User: What stands out in this site on the NIPSNAP family protein from Oricola?

Model: A helical glutamate, which the starting nanobody meets with a salt bridge, hydrogen bonds and packing. All structures and binding effects here are computed by structure prediction, not measured.

User: Here are the sequences, numbered sequentially rather than by an antibody scheme.

Target: MLYEMRVYEHVEGCADKVRQRFIEEVVPRLPGHGIELLGVFTDADSGMLTYLTRYEDEEARDKAWASFGGDEGWKAAKAASEANGPLIAKQHKTVLKPLVPGLPNS

Starting nanobody: QVQLVESGGGLVQAGGSLRLSCTASGRPFILLVTAWFRQAPGKERDRVSAIYSADGYTWYHDSVKGRFTISRDNAKNTVYLQMNSLKPEDTAVYYCAALVMILGPRPTYGRYWGQGTQVTVSS

This is the structural model for those sequences.
């Protein structure tokens, strides 16, 4: 099992838009592309969107995100939301190893 | 199965007020986003307002800002739309819509619509 944390540094003034797009356009599409979402958070200080995912392995992760990137509904939602420029300035991706089995289960 | 039931529509004179309710029920779920849409005859369905369940963030269409207020009661799985200073232009069927996380070993997501409630504002 491969675990990954992603953190989105939003463009100034775009924190609410990043969160809204993720909840409305990304979250419901993730299962159909084989992406298991374990949790979604905002950093209490910075407001940066932070989320945890799980995959069988690195190949499964790469295939799942390639599949998501090709989703026509997502591409349309991204283009519409970014008509005035990107919402995300930088992404941070961290591969994680679990230390306590069975947590979290959501 | 999750169901949304709207109530509170009716006939009101211009300048009046109505309060719409949308109650979600069914198998175990968490509401993520609840929105009100409206559709007048011969027009497209427009998003009027929305509320995010986790943090209570609200959104309003410009045509209703300052007149309509969306709110929630998470304990009752109910979202309200308080509509004040109603105008004939607000006449439409109002629909509740929700993005929902269905609870289970592997959560799934669903989008649900209510049947709609008529709001008629007479001049």
């Amino acid at each position: 099992m491969l675990y990954e944390m992603r953190v989105y540094e939003h463009v100034e003034g775009c924190a609410d838009k990043v969160r809204q797009r993720f909840i409305e356009e990304v979250v419901p599409r993730l299962p159909g592309h084989g992406i298991e979402l374990l949790g979604v958070f905002t950093d209490a200080d910075s407001g940066m969107l932070t989320y945890l995912t799980r995959y069988e392995d690195e190949e499964a992760r790469d295939k799942a995100w390639a599949s998501f990137g090709g989703d026509e509904g997502w591409k349309a939602a991204k283009a519409a939301s970014e008509a005035n420029g990107p919402l995300i300035a930088k992404q941070h991706k961290t591969v994680l190893k679990p230390l306590v089995p069975g947590l979290p289960n959501s | 199965q999750v169901q949304l039931v709207e109530s509170g529509g009716g006939l009101v004179q211009a300048g009046g007020s109505l309060r719409l309710s949308c109650t979600a029920s069914g198998r175990p779920f968490i509401l993520l986003v609840t929105a009100w849409f409206r559709q007048a005859p011969g027009k497209e369905r427009d998003r009027v307002s929305a509320i995010y369940s986790a943090d209570g963030y609200t959104w309003y269409h410009d045509s209703v800002k300052g007149r309509f207020t969306i709110s929630r009661d998470n304990a009752k799985n109910t979202v309200y739309l308080q509509m004040n200073s109603l105008k004939p232009e607000d006449t439409a069927v109002y629909y509740c819509a929700a993005l929902v996380m269905i609870l289970g070993p592997r959560p799934t997501y669903g989008r649900y619509w209510g049947q709609g409630t008529q709001v008629t504002v007479s001049s």

How do they meet?

Model: That glutamate is the target's Glu24, touched by the binder's Val33, framework Arg47, Tyr52 and Arg111. The binder's CDR2 loop covers target Asp16, Arg19, Gln20 and Ile23, while CDR3 reaches Ile23, Val27, Pro28 and Pro31. This is our initial working design, and each mutation alters the binder.

User: What do Tyr57 to Leu and Tyr109 to Arg do together?

Model: Predicted binding is greatly reduced, with no reliable placement on the target. Tyr57 in CDR2 normally lies against target Asp16, Arg19 and Gln20, and Tyr109 in CDR3 covers Val27, Pro28 and Pro31. Losing either ring could be responsible.

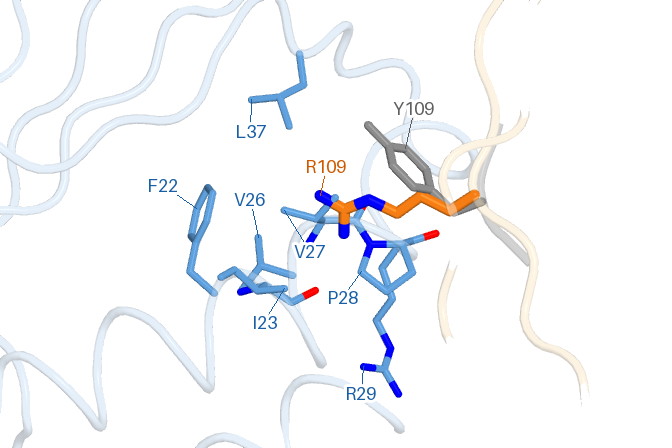
Tyr109 to Arg overlaid on the earlier pose near target Ile23, Val27 and Pro28, with the old side chain gray, the new orange and the target blue. The close-ups each come from a single predicted structure, whose polar contacts are dashed; the discussion ignores those that don't recur across predictions.

User: And Tyr52 to Arg?

Model: This variant is predicted to bind far more weakly, and its pose is uncertain. Tyr52 in CDR2 rests on target Gln20, Ile23 and Glu24, hydrogen-bonding to the last. Arginine could pair with glutamate, but probably replaces the ring's packing poorly.

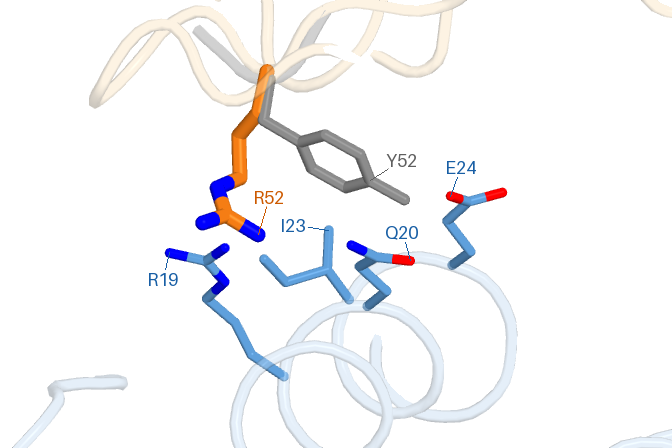
Tyr52 to Arg overlaid beside target Gln20, Ile23 and Glu24.

User: Leu99 to Glu with Pro105 to Gln, both in CDR3?

Model: Predicted binding falls steeply, leaving no trustworthy pose. Leu99 sits against target Ile23 and Pro28, nonpolar company that would suit a charge badly. Pro105 has no steady contact, but replacing it might also disturb the loop.

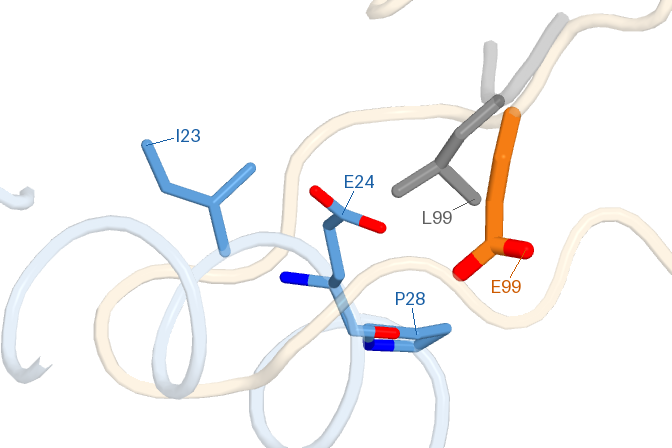
Leu99 to Glu overlaid near target Ile23, Glu24 and Pro28.

User: What about Arg111 to Lys?

Model: Predicted binding is reduced, and the docking becomes uncertain. Arg111 in CDR3 hydrogen-bonds to the backbone of target Glu24. Lysine keeps the charge, so shape or hydrogen-bond geometry seems to matter.

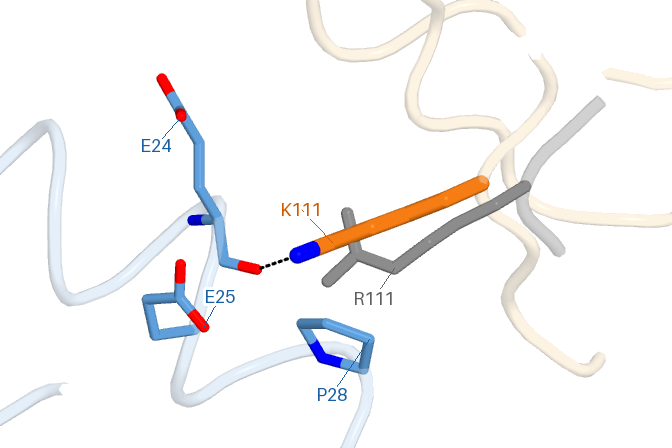
Arg111 to Lys near target Glu24, Glu25 and Pro28.

User: Tyr52 to Phe with Arg106 to Leu?

Model: The pair is predicted to bind much more weakly, with no settled pose. Phenylalanine lacks the hydroxyl that bonds to target Glu24, while Arg106 in CDR3 only grazes target Glu36. Their effects cannot be separated here.

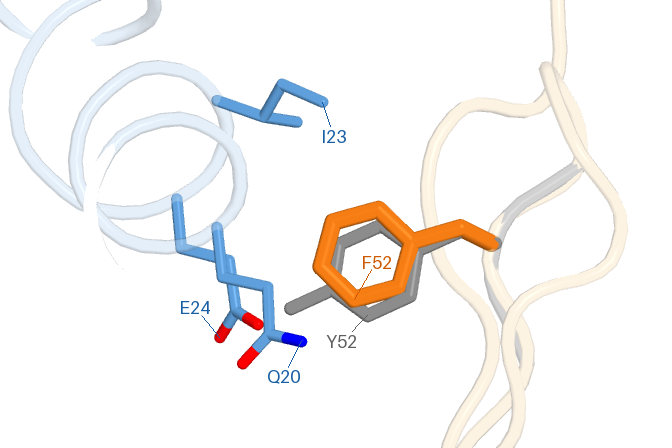
Tyr52 to Phe overlaid beside target Gln20, Ile23 and Glu24.

User: Ile102 to Phe with Arg111 to Trp?

Model: Predicted binding is improved, and this becomes the working design. Trp111 packs against target Glu24 in place of arginine's backbone hydrogen bond. Its broad ring may help, though Phe102 in CDR3, which like isoleucine has no steady contact, could contribute indirectly.

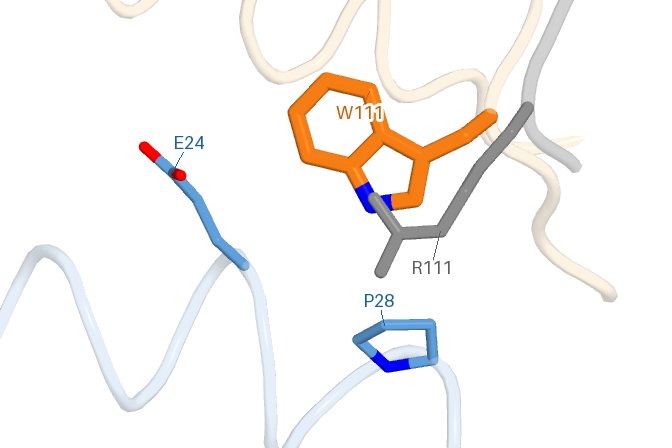
Arg111 to Trp beside target Glu24 and Pro28.

User: Tyr52 to Phe with Pro107 to Thr?

Model: Predicted binding is essentially unchanged, so the working design stays. Phe52 loses the hydrogen bond but keeps its packing and adds target Arg19. Thr107 in CDR3 brushes target Pro31, as proline does. The binder's Trp59 gains contact with Gln20, and Trp111 bonds to the Glu24 backbone. The hydroxyl looks dispensable in this setting.

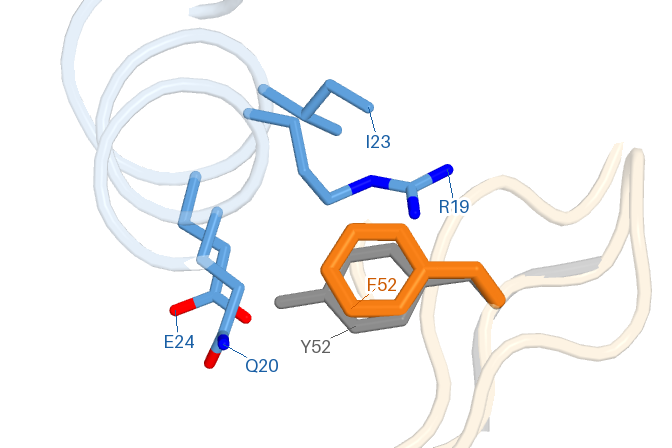
Tyr52 to Phe among target Arg19, Gln20, Ile23 and Glu24.

User: Met101 to Arg with Trp111 to Tyr?

Model: Predicted binding drops sharply, and no dependable pose emerges. Tyrosine offers target Glu24 a smaller ring, while arginine adds charge at a CDR3 position without steady contact. Either might be the cause.

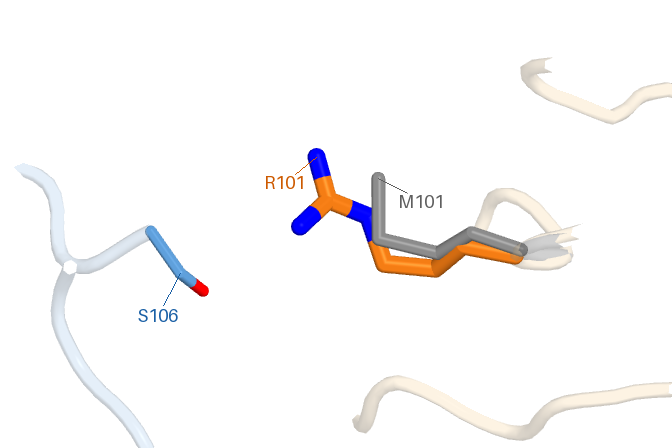
Met101 to Arg overlaid near the target's Ser106.

User: Tyr57 to Ser with Tyr109 to His?

Model: Much weaker binding is predicted, with the placement unresolved. Tyr57 now hydrogen-bonds to target Asp16 and Gln20, besides lying against them and Arg19. Serine probably cannot span these, and histidine is a smaller, more polar cover for Val27, Pro28 and Pro31.

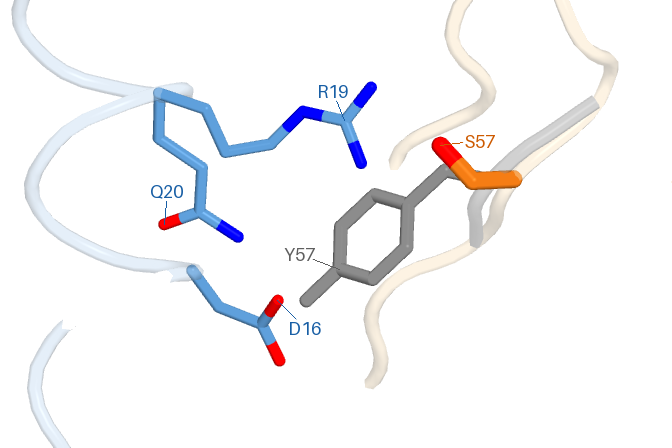
Tyr57 to Ser overlaid near target Asp16, Arg19 and Gln20.

User: Pro107 to Leu alone?

Model: Predicted binding is reduced. Leucine still only skims target Pro31, but Tyr52 loses its packing on Glu24 and Tyr57 loses Gln20, although Trp59 picks that residue up. The mutation may shift how the nanobody sits.

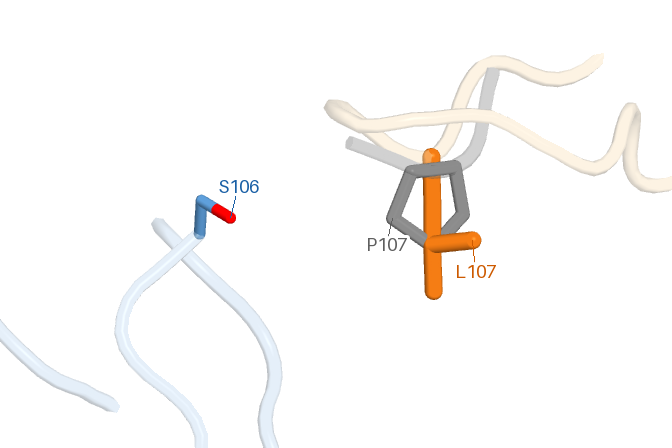
Pro107 to Leu near the target's Ser106.

User: Tyr109 to Met?

Model: The variant is predicted to bind far more weakly and cannot be placed reliably. Methionine is hydrophobic but flexible, and probably cannot match a flat ring against target Val27, Pro28 and Pro31.

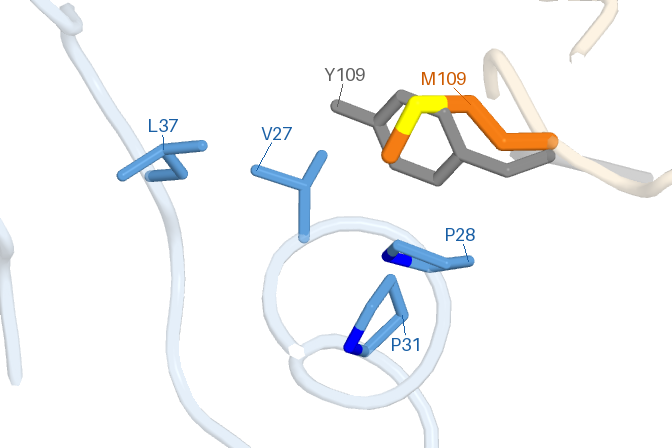
Tyr109 to Met overlaid near target Val27, Pro28, Pro31 and Leu37.

User: And Tyr109 to Ala?

Model: Predicted binding is reduced. Alanine keeps target Pro28 but loses Val27 and Pro31, again suggesting that the ring's coverage matters. The contacts do not explain why it fares less badly than methionine.

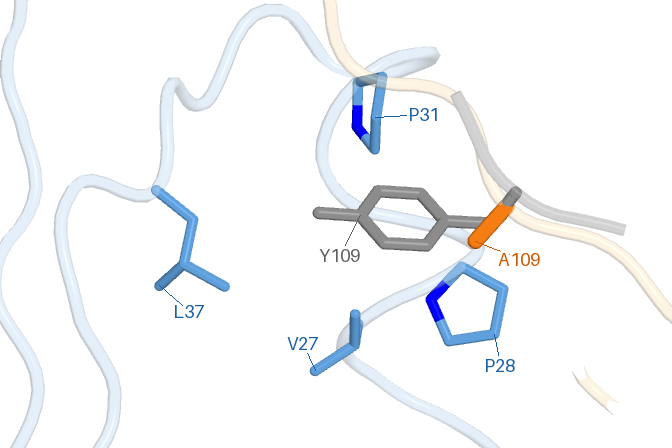
Tyr109 to Ala near target Val27, Pro28, Pro31 and Leu37.

User: Leu103 to Ser?

Model: This variant is predicted to bind more tightly and becomes the working design. Neither residue at this CDR3 position touches the target steadily, and Tyr57 even loses its hold on target Gln20, so the contacts leave the gain unexplained.

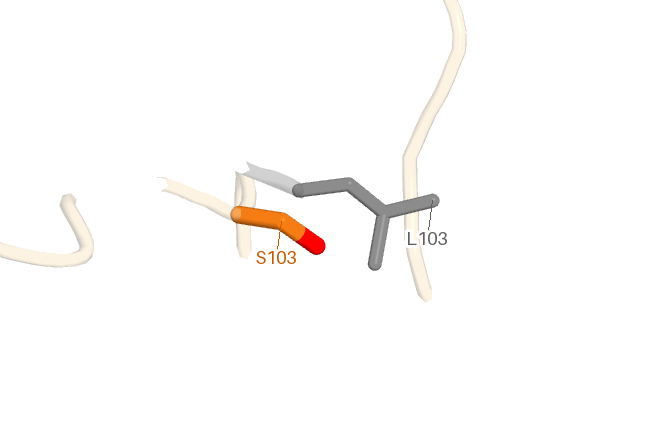
Leu103 to Ser, with no target residue close enough to draw.

User: Asp55 to Ser with Tyr57 to Gln?

Model: Predicted binding is greatly reduced, and the pose is in doubt. Serine cannot make the salt bridge from Asp55 in CDR2 to target Arg19, and glutamine removes the ring lying on Asp16 and Arg19. Both losses could matter.

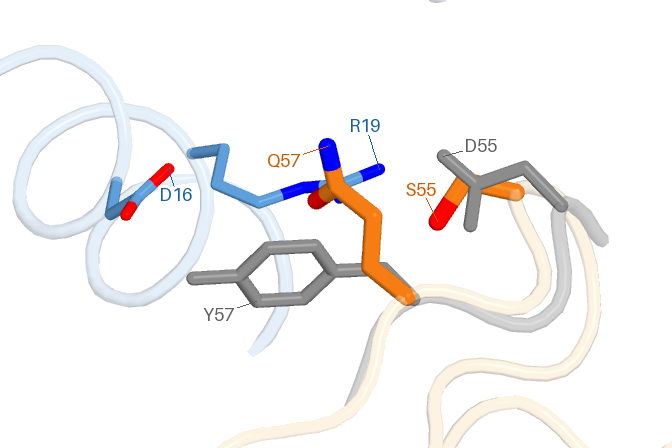
Asp55 to Ser and Tyr57 to Gln overlaid near target Asp16 and Arg19.

User: Leu99 to Gln?

Model: Weaker binding is predicted. Glutamine hydrogen-bonds to the backbone of target Ile23 but gives up leucine's packing on Ile23 and Pro28, and the binder's Val33 loses Glu24. Nonpolar contact seems worth more here than that bond.

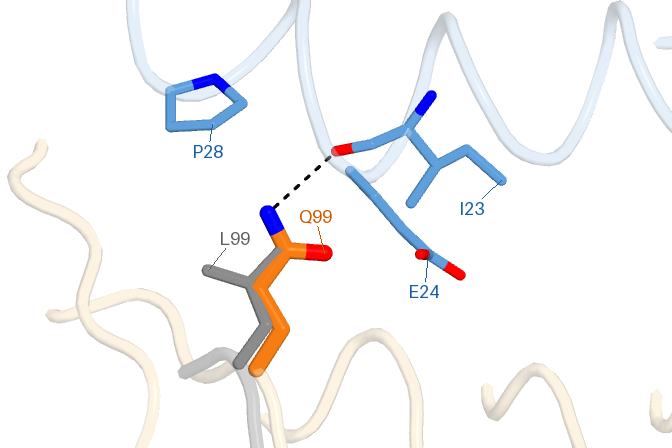
Leu99 to Gln beside target Ile23, Glu24 and Pro28.

User: Tyr52 to Trp with Tyr57 to Leu?

Model: Predicted binding falls a long way, without a credible pose. Tryptophan may crowd the spot where Tyr52 meets target Ile23 and Glu24, while leucine removes Tyr57's ring and its bond to Asp16. Neither effect is isolated.

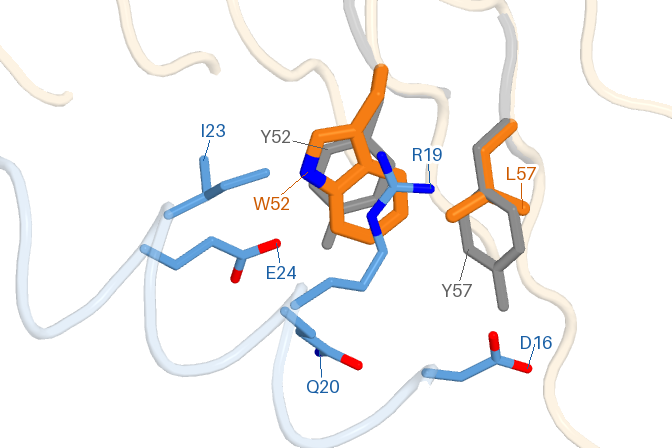
Tyr52 to Trp and Tyr57 to Leu overlaid near target Asp16, Arg19, Gln20, Ile23 and Glu24.

User: Arg106 to Tyr with Tyr109 to Ile?

Model: These are predicted to weaken binding greatly, leaving the arrangement uncertain. Arg106 rests on target Pro31 in the working design, and Tyr109 covers Val27, Pro28 and Pro31. The result fits the earlier losses at 109, though Tyr106 may contribute.

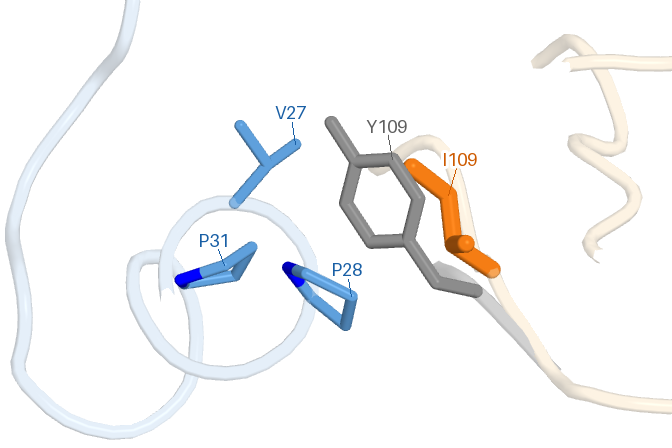
Tyr109 to Ile overlaid near target Val27, Pro28 and Pro31.

User: Asp55 to Trp with Leu99 to Pro?

Model: Predicted binding is strongly reduced, with no clear docking. Tryptophan removes the charge paired with target Arg19. Proline replaces the leucine against Ile23 and Pro28 and might distort CDR3.

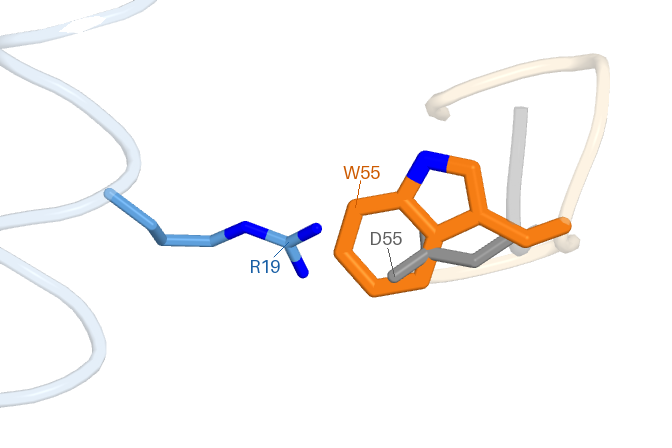
Asp55 to Trp overlaid near target Arg19.

User: Ala54 to Gln with Tyr57 to Trp?

Model: Predicted binding is improved, and both mutations join the working design. Trp57 gives up the hydrogen bond to target Asp16 but lies across Asp16, Arg19 and Gln20, while Trp111 gains a bond to the Glu24 backbone. The larger ring plausibly helps, though Gln54 in CDR2, lacking steady contact like alanine, may play a part.

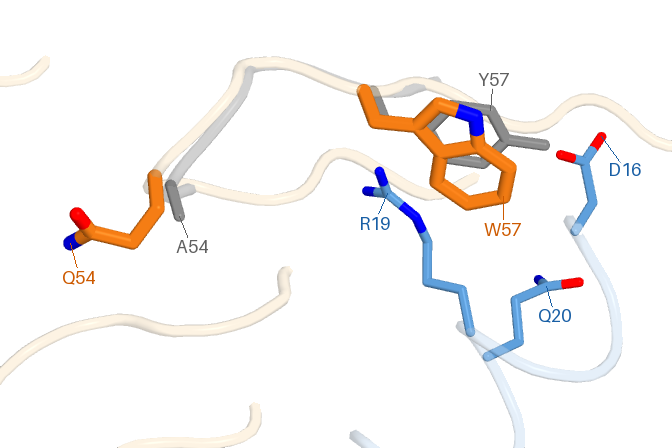
Tyr57 to Trp and Ala54 to Gln near target Asp16, Arg19 and Gln20.

User: Which design is best overall?

Model: That one, combining Ala54 to Gln, Tyr57 to Trp, Ile102 to Phe, Leu103 to Ser and Arg111 to Trp. It is predicted to bind far more tightly than the start, with a confidently modelled interface.

Final nanobody: QVQLVESGGGLVQAGGSLRLSCTASGRPFILLVTAWFRQAPGKERDRVSAIYSQDGWTWYHDSVKGRFTISRDNAKNTVYLQMNSLKPEDTAVYYCAALVMFSGPRPTYGWYWGQGTQVTVSS

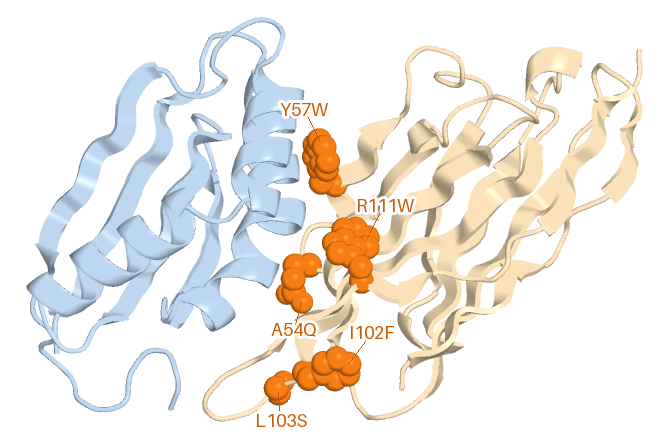
The final complex, with the target pale blue, the binder pale orange and the changed side chains as orange spheres.

User: So what does this target want from a binder?

Model: The predictions favor broad rings along its helical surface. On the binder, that means Tyr109 over Val27, Pro28 and Pro31, and tyrosine, or possibly phenylalanine, at 52 over Ile23 and Glu24. Tryptophan is favored at 57 across Asp16, Arg19 and Gln20, and at 111 against Glu24, though each arrives with a second mutation. Nonpolar Leu99 suits Ile23 and Pro28.

The best design also keeps salt bridges from Asp55 to target Arg19 and from Arg47 to Glu24, plus packing from Val33 and Trp59, none tested alone. Away from the interface, serine is favored over leucine at 103.

The predictions argue against losing the tyrosine at 109, polar residues at 99, arginine at 52, leucine at 107 and lysine at 111. Smaller residues at 57 also look risky, though they appear only in paired mutations.